# Side-chain replacements in a nanobody against the probable Fe(2+)-trafficking protein

The starting design is a 117-residue nanobody (VHH) that sits across a loop and neighbouring helices of its target, the probable Fe(2+)-trafficking protein. All structures and binding effects described here come from computation, not from experiment.

Target sequence: MSRTIFCTFLNKEADGLDFQLYPGELGKRIFNEISKEAWGQWMAKQTMLINEKKLNTMNPDDRKLLEQEMVRFLFEGHDVHIDGYTPPEK

Starting nanobody: QLQLVESGGGLVQAGGSMRLSCAASGSSDDTFAGWHRQAPGKQRELVAAILNGMLFYDDSVKGRFTISRDNTKNTVYLQMNSLKVEDTAVYYCARARTRGGDLYDYWGQGTQVTVSS

This is the structural model for those sequences.
């Protein structure tokens, strides 16, 4: 059973998340405004960022960087539909 | 299909400790594993999560609660220390995974945690 929301990232109606996946007020915004599809795309991007920048997920500064990148990716006017996934450079 | 079995809840005195477990039958590669709670008359809130390997906690439980995962047992734990009466709630385990760009998610049935003063 899915809920339909207007996904800010896709700029269209899409299936929303079934529960809050990120804590706090930002997590509530994501729950209300970001679809399952959009969240899936962010999770792939996050994994790339961690690997490419060699981020330490135990480091508070690196977690803040990832949160900032999440906001930019999901909400801040990037080209909404990124057709190509660029593999990590290594 | 994936099923989640929660255990470990019950009655505990304020200041005490309790460990909740969430065992999954089936697939082991979740990108999200977390605990939500719902107190009487309140909205369900995310308490702690492991998201793509990162640990997150609500401010109200930081320093007191610890989430962890044992991938060999396909089990996620919530260790709750220094419990307060306001931690009383039904605690729900939730998991999600991404497959082919799609998100699949599941809930447990909930386990009651009651903290008495």
């Amino acid at each position: 059973m899915s809920r339909t929301i207007f996904c800010t990232f896709l700029n269209k109606e899409a299936d929303g998340l079934d529960f809050q996946l990120y804590p706090g007020e930002l997590g509530k915004r994501i729950f209300n405004e970001i679809s399952k599809e959009a969240w899936g795309q962010w999770m792939a991007k996050q994994t790339m960022l961690i690997n490419e920048k060699k981020l330490n997920t135990m480091n508070p500064d690196d977690r803040k960087l990832l949160e900032q990148e999440m906001v930019r990716f999901l909400f801040e006017g990037h080209d909404v539909h990124i057709d190509g996934y660029t593999p990590p450079e290594k | 299909q994936l099923q989640l079995v929660e255990s470990g809840g019950g009655l505990v005195q304020a200041g005490g400790s309790m460990r909740l477990s969430c065992a999954a039958s089936g697939s082991s590669d979740d990108t999200f594993a977390g605990w939500h709670r719902q107190a009487p008359g309140k909205q369900r809130e995310l308490v702690a999560a492991i998201l793509n390997g990162m640990l997150f906690y609500d401010d109200s439980v930081k320093g007191r609660f610890t989430i962890s995962r044992d991938n060999t047992k396909n089990t996620v734990y919530l260790q709750m220390n220094s419990l307060k009466v306001e931690d009383t709630a039904v605690y729900y385990c939730a998991r999600a995974r991404t497959r082919g760009g799609d998100l699949y998610d599941y809930w447990g049935q909930g386990t009651q945690v009651t903290v008495s003063s």

Numbering runs sequentially along each chain and follows no antibody scheme. The target loop presents F19 to a cluster of binder residues: F32 in CDR1, A94 and D105 in CDR3, and H36 and W107 in the framework. Further along that loop, target Y22 and P23 lie against the binder's framework L46 and CDR2 F56. CDR2 also reaches the helices, where binder L51 meets target W39 and M43, binder N52 hydrogen-bonds to target Q46 and T47, and binder M54 rests on target L66 and the loop residue T57.

1. The first candidate carries F32V in CDR1, and predicted affinity falls. The original phenylalanine lies against target F19 and L21, whereas the valine version cannot be placed on the target with confidence. Valine is much smaller and probably fails to reach across these two hydrophobic side chains, though no reliable structure backs that inference. The starting design remains the best design so far.

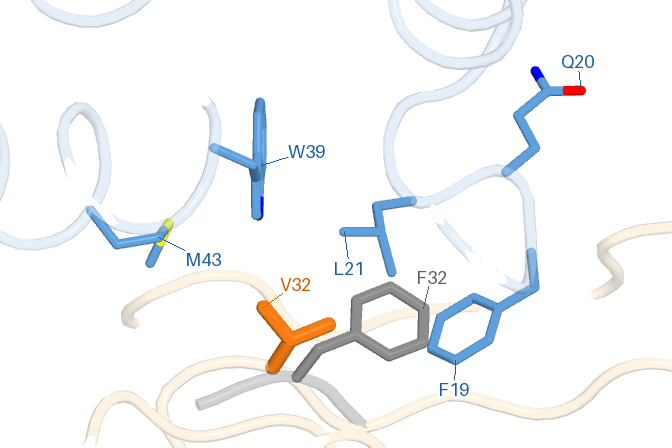
The F32V site is shown with the old side chain in gray, the new one in orange, and target F19, Q20, L21, W39 and M43 in blue. Here and below, any dashes link polar atoms that lie close in one sampled model; the text follows the consensus of the predictions, so the two can differ.

2. The replacement R95W, in CDR3, is predicted to be harmful. The arginine only grazes target F19, and with tryptophan the binder's position becomes uncertain. Exchanging a flexible, charged side chain for a bulky ring system might disturb the shape of CDR3, but the contacts do not explain the result. R95 stays.

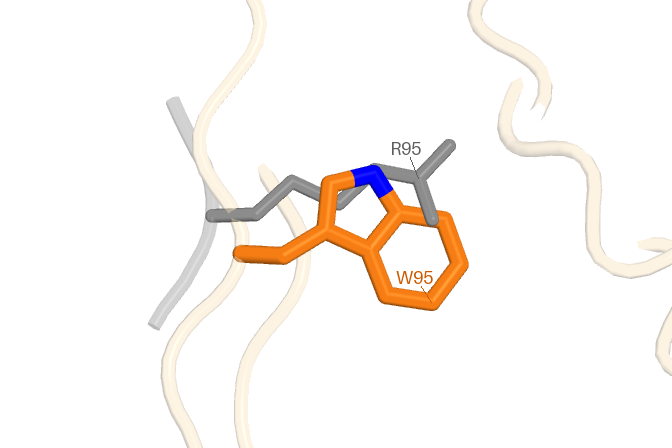
R95W is shown close up, with no target residue near enough to be drawn.

3. With M54L in CDR2, the modelled interaction gets weaker. Methionine rests against target T57 and L66, while the leucine candidate yields no trustworthy arrangement of the complex. Both residues are hydrophobic and similar in size, so the difference may lie in shape: an unbranched, flexible methionine can follow a surface that a shorter, branched leucine cannot. M54 is kept.

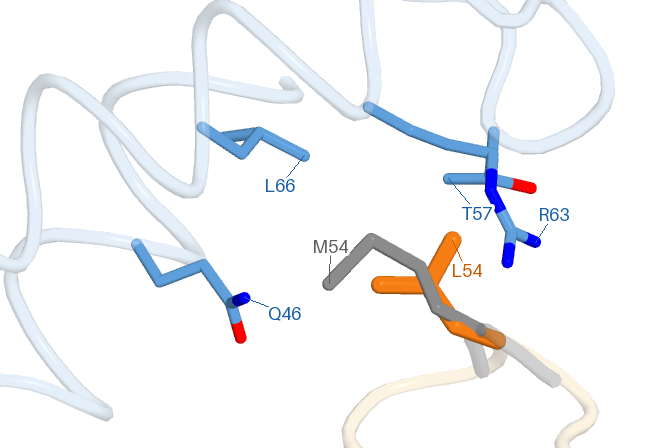
M54L is shown with target Q46, T57, R63 and L66.

4. Y106F, in CDR3, is predicted to be harmless, with no clear benefit either. The tyrosine has no consistent contact with the target, and the phenylalanine only brushes target F19. Elsewhere, binder L46 picks up a contact with target Q20. The hydroxyl that distinguishes the two rings seems to matter little at this edge of the interface, and the replacement is not carried forward.

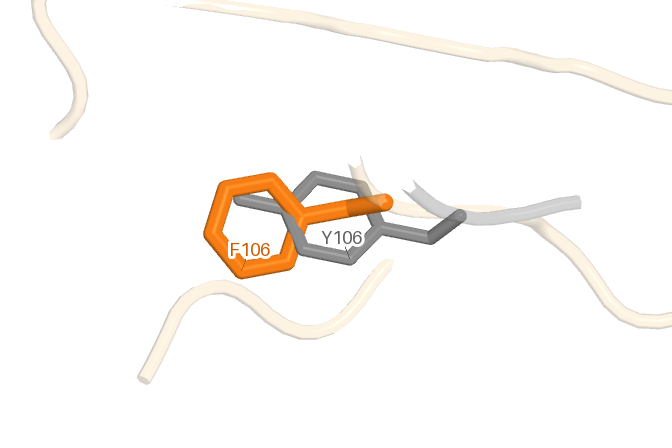
This view of Y106F has no target residue within drawing distance.

5. The next candidate carries F56V in CDR2, which is expected to enhance affinity. Valine touches the same target residues as phenylalanine, Y22 and P23. Around it, binder L46 gains a contact with target L21 and binder L55 with target M58, while binder L103 loses its contact with target W39. One reading is that a compact aliphatic group suits this patch better than an aromatic ring and lets the neighbours settle differently. This candidate becomes the best design so far.

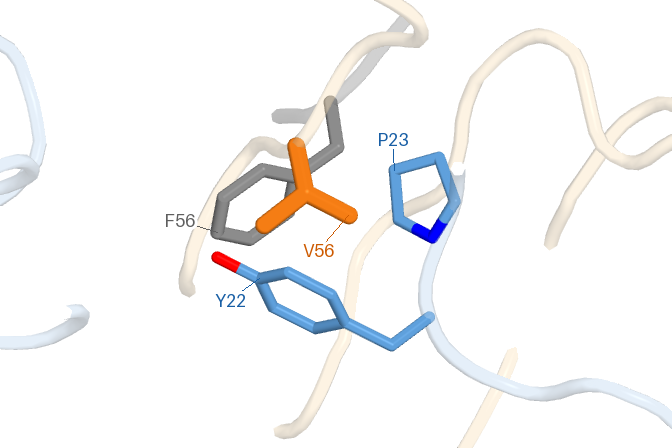
F56V is shown beside target Y22 and P23.

6. When D105S is added in CDR3, predicted affinity rises. The binder's aspartate touches target F19 but also holds a negative charge near another, that of target D18. Serine keeps the F19 contact, lies against D18 and forms a hydrogen bond with it. Binder A94 also picks up its contact with target F19 again. The likely benefit is that a small, neutral hydrogen-bond donor turns a repulsion into an attraction. The best design so far now carries V56 and S105.

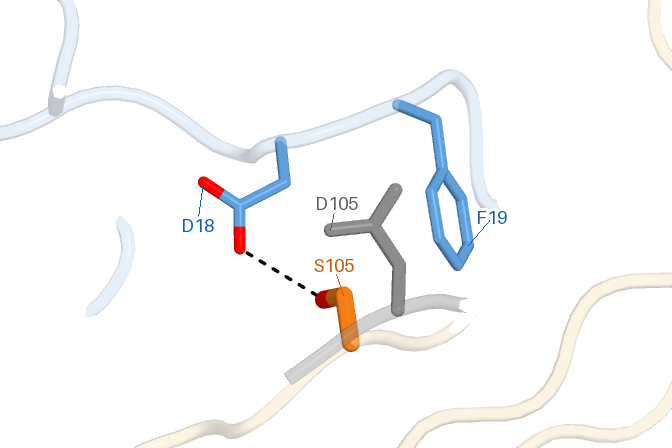
D105S is shown with target D18 and F19.

7. L55D, in CDR2, leaves predicted affinity about where it is. In the best design so far, the leucine makes only glancing contact with target R63. Aspartate forms both a salt bridge and a backbone hydrogen bond with that arginine, but the backbone hydrogen bond from binder G53 to target T57 disappears. Gain and loss may cancel, and a salt bridge often adds little anyway, because both charges must give up favorable contacts with water. L55 is retained.

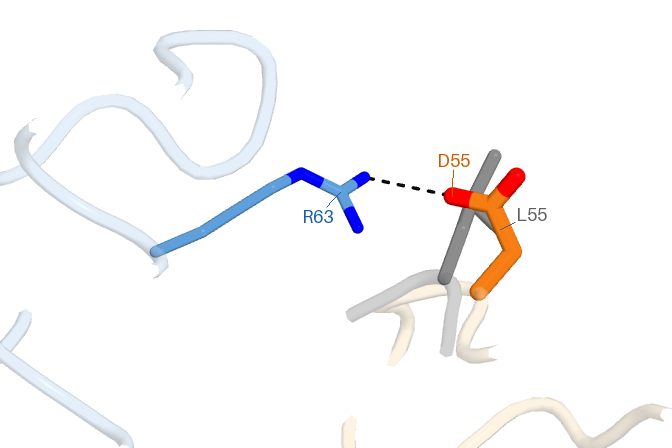
L55D is shown next to target R63.

8. L51W, also in CDR2, is predicted to diminish binding. Leucine nestles among target Y22, W39 and M43. Tryptophan keeps those partners and extends to target W42 and Q46 as well. Touching more of the target does not guarantee a better fit, and the large, rigid indole plausibly crowds a space that leucine fills comfortably. The replacement is dropped.

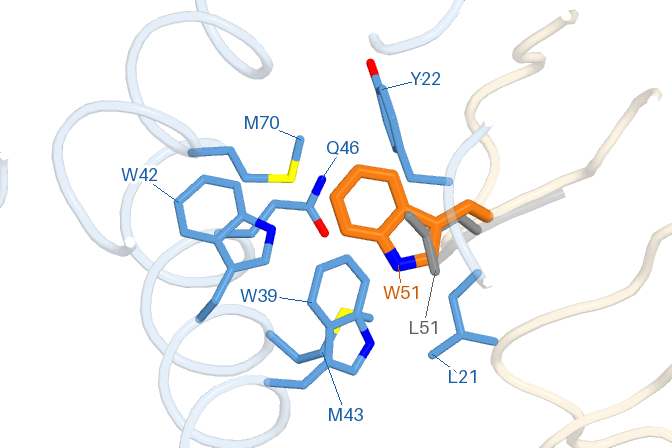
L51W is shown among target L21, Y22, W39, W42, M43, Q46 and M70.

9. Position 56 changes again with V56L, and the modelled interaction gets stronger. Leucine lies on target Y22 and P23 just as valine does, so the contacts alone do not explain the gain. Its extra reach may cover the tyrosine and proline rings more snugly, without the rigid bulk of the original phenylalanine. The best design so far now has L56 together with S105.

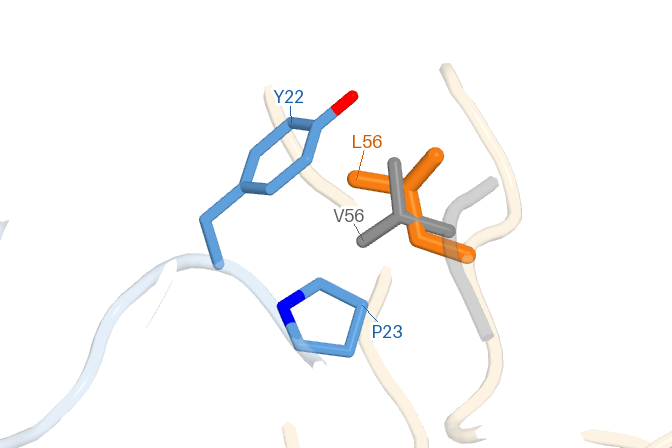
V56L is shown against target Y22 and P23.

10. L51W is now made in the design containing L56, where it is expected to reduce affinity sharply. As before, tryptophan adds target W42 and Q46 to the Y22, W39 and M43 that leucine already touches. An unfavorable result with either valine or leucine at binder position 56 suggests that the difficulty lies in the size and shape of the tryptophan itself. L51 stays.

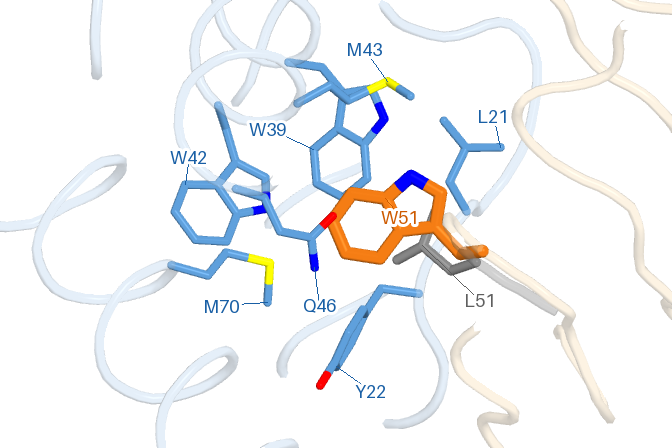
L51W is shown surrounded by target L21, Y22, W39, W42, M43, Q46 and M70.

11. A94M, at the base of CDR3, is predicted to be very harmful. Methionine touches target F19, as alanine does, but binder F32 loses its contact with F19 and binder S105 no longer packs against target D18. Several binder side chains share the space around F19, and a long one here probably pushes the others out of place. Alanine, which is retained, may be useful precisely because it leaves them room.

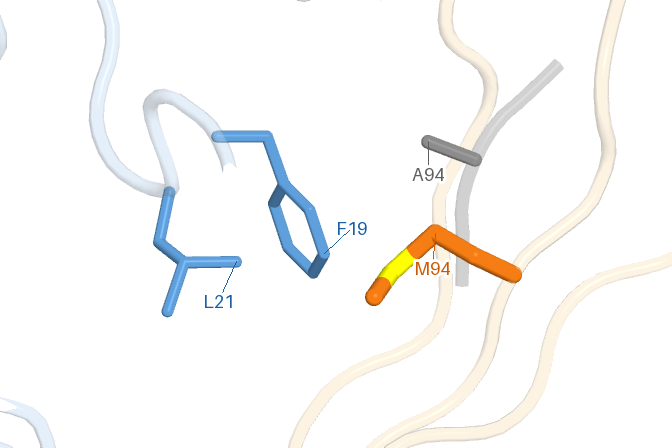
A94M is shown with target F19 and L21.

12. With D58H, at the end of CDR2, the modelled interaction is essentially unchanged. Aspartate and histidine both just skim target P23 and G24. Removing a negative charge and adding a ring is a substantial chemical change, so the lack of response suggests that this position is peripheral. The best design so far keeps D58.

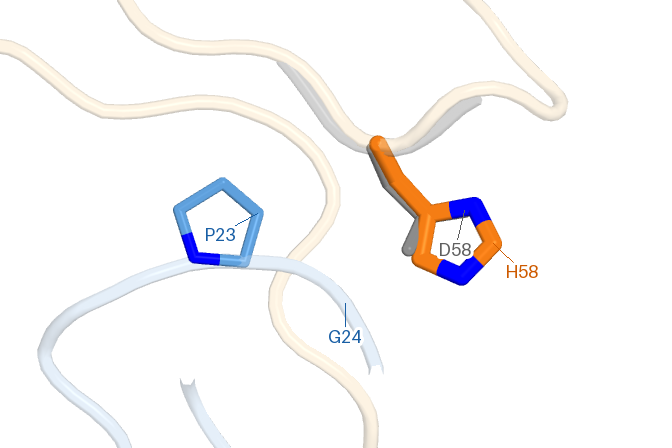
D58H is shown near target P23 and G24.

13. F32Y, in CDR1, is expected to reduce affinity. Tyrosine preserves the ring's contacts with target F19 and L21. However, binder H36 loses its hydrogen bond to the backbone of target Q20, and binder L46 loses its contact with the same residue. Accommodating the added hydroxyl may shift the target loop against the framework. Taken with F32V, this points to a site suited to a full-sized but nonpolar ring, and F32 is kept.

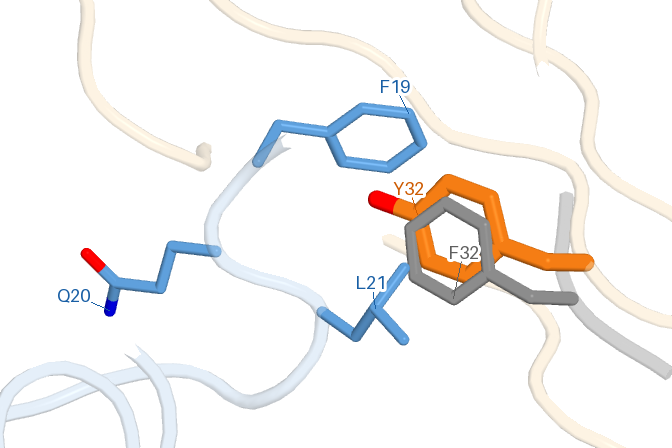
F32Y is shown alongside target F19, Q20 and L21.

14. For the candidate with M54T in CDR2, predicted affinity falls. In the best design so far, methionine spans target T57, R63 and L66, while threonine touches only R63. The shorter, more polar side chain apparently cannot cover the patch. Leucine and threonine are both branched and both shorter than methionine, so reach and flexibility could account for both results at this position. M54 remains.

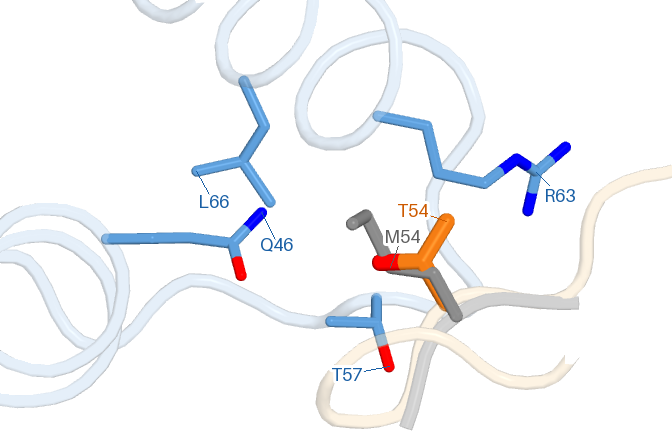
M54T is shown amid target Q46, T57, R63 and L66.

15. The CDR2 replacement L56Y is predicted to diminish binding greatly. Tyrosine still lies against target Y22 and P23, but hydrogen bonds elsewhere in CDR2 are lost, from binder N52 to target T47 and from the backbone of binder G53 to target T57. The larger side chain may lever the loop away from its other partners. This agrees with phenylalanine faring worse here than either aliphatic residue, and L56 is kept.

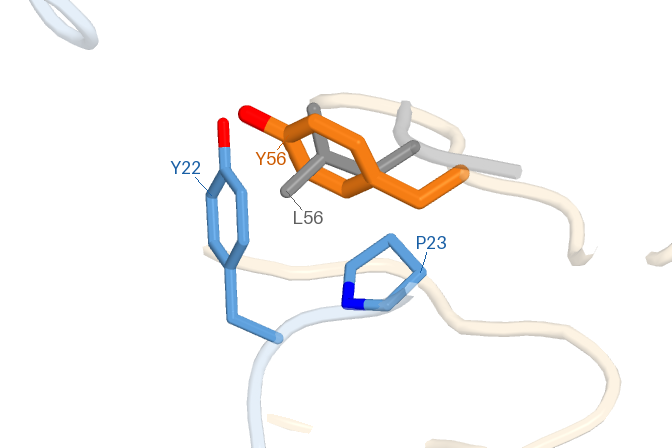
L56Y is shown with target Y22 and P23.

16. With L51Y in CDR2, the modelled interaction gets much weaker. Tyrosine keeps the contact with target W39, and it touches and hydrogen-bonds to target Q46, but it gives up leucine's contacts with target Y22 and M43. Binder N52 also loses its hydrogen bonds to target Q46 and T47, and binder G53 its backbone bond to target T57. The new bond seems poor compensation for that disruption. As with tryptophan, a large aromatic group appears not to fit, and the replacement is dropped.

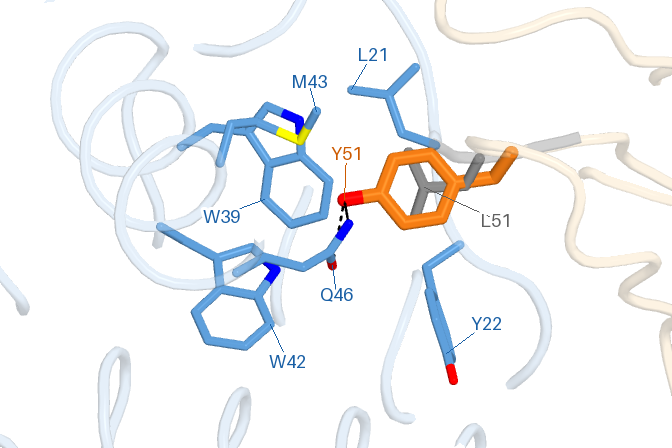
L51Y is shown among target L21, Y22, W39, W42, M43 and Q46.

The best design overall is candidate 9, which differs from the start by F56L, reached by way of valine, and D105S. Its predicted binding is far better than that of the starting design, although confidence in the modelled interface is only moderate.

Final nanobody: QLQLVESGGGLVQAGGSMRLSCAASGSSDDTFAGWHRQAPGKQRELVAAILNGMLLYDDSVKGRFTISRDNTKNTVYLQMNSLKVEDTAVYYCARARTRGGDLYSYWGQGTQVTVSS

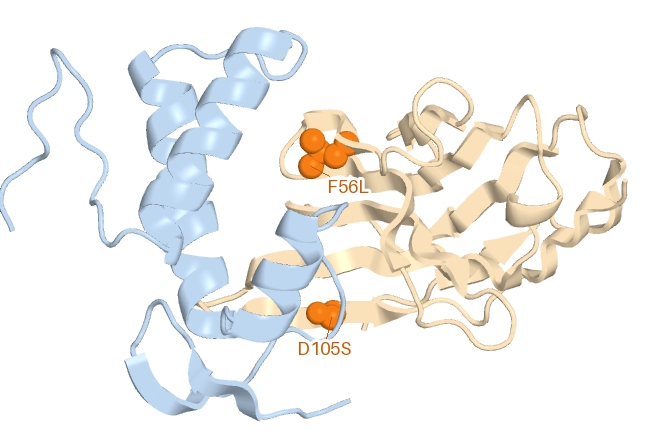
The whole final complex is shown with the target in pale blue, the binder in pale orange, and the side chains that differ from the start as orange spheres.

Against this target, the predictions favor a binder that closely surrounds target F19. That means phenylalanine at binder position 32, in preference to valine or tyrosine, and a small residue such as alanine at 94. Binder H36, A96 and W107 complete this cluster in the model, though no replacement probes them. At binder position 105, facing target D18, a small neutral hydrogen-bond donor such as serine is favored over a negative charge.

In CDR2, the predictions favor hydrophobic side chains without rings: leucine at 51 against target Y22, W39 and M43, leucine at 56 against target Y22 and P23, and a long, flexible methionine at 54 across target T57, R63 and L66. Framework L46 adds contact along the target loop from Q20 to P23, while the replacements tried at binder positions 55, 58 and 106 make little difference. The main things to avoid are large aromatic residues at 51 and 56 and extra bulk at 94. The hydrogen bonds made by binder H36, N52 and G53 also appear worth preserving, since several candidates with weaker predicted binding lose one or more of them.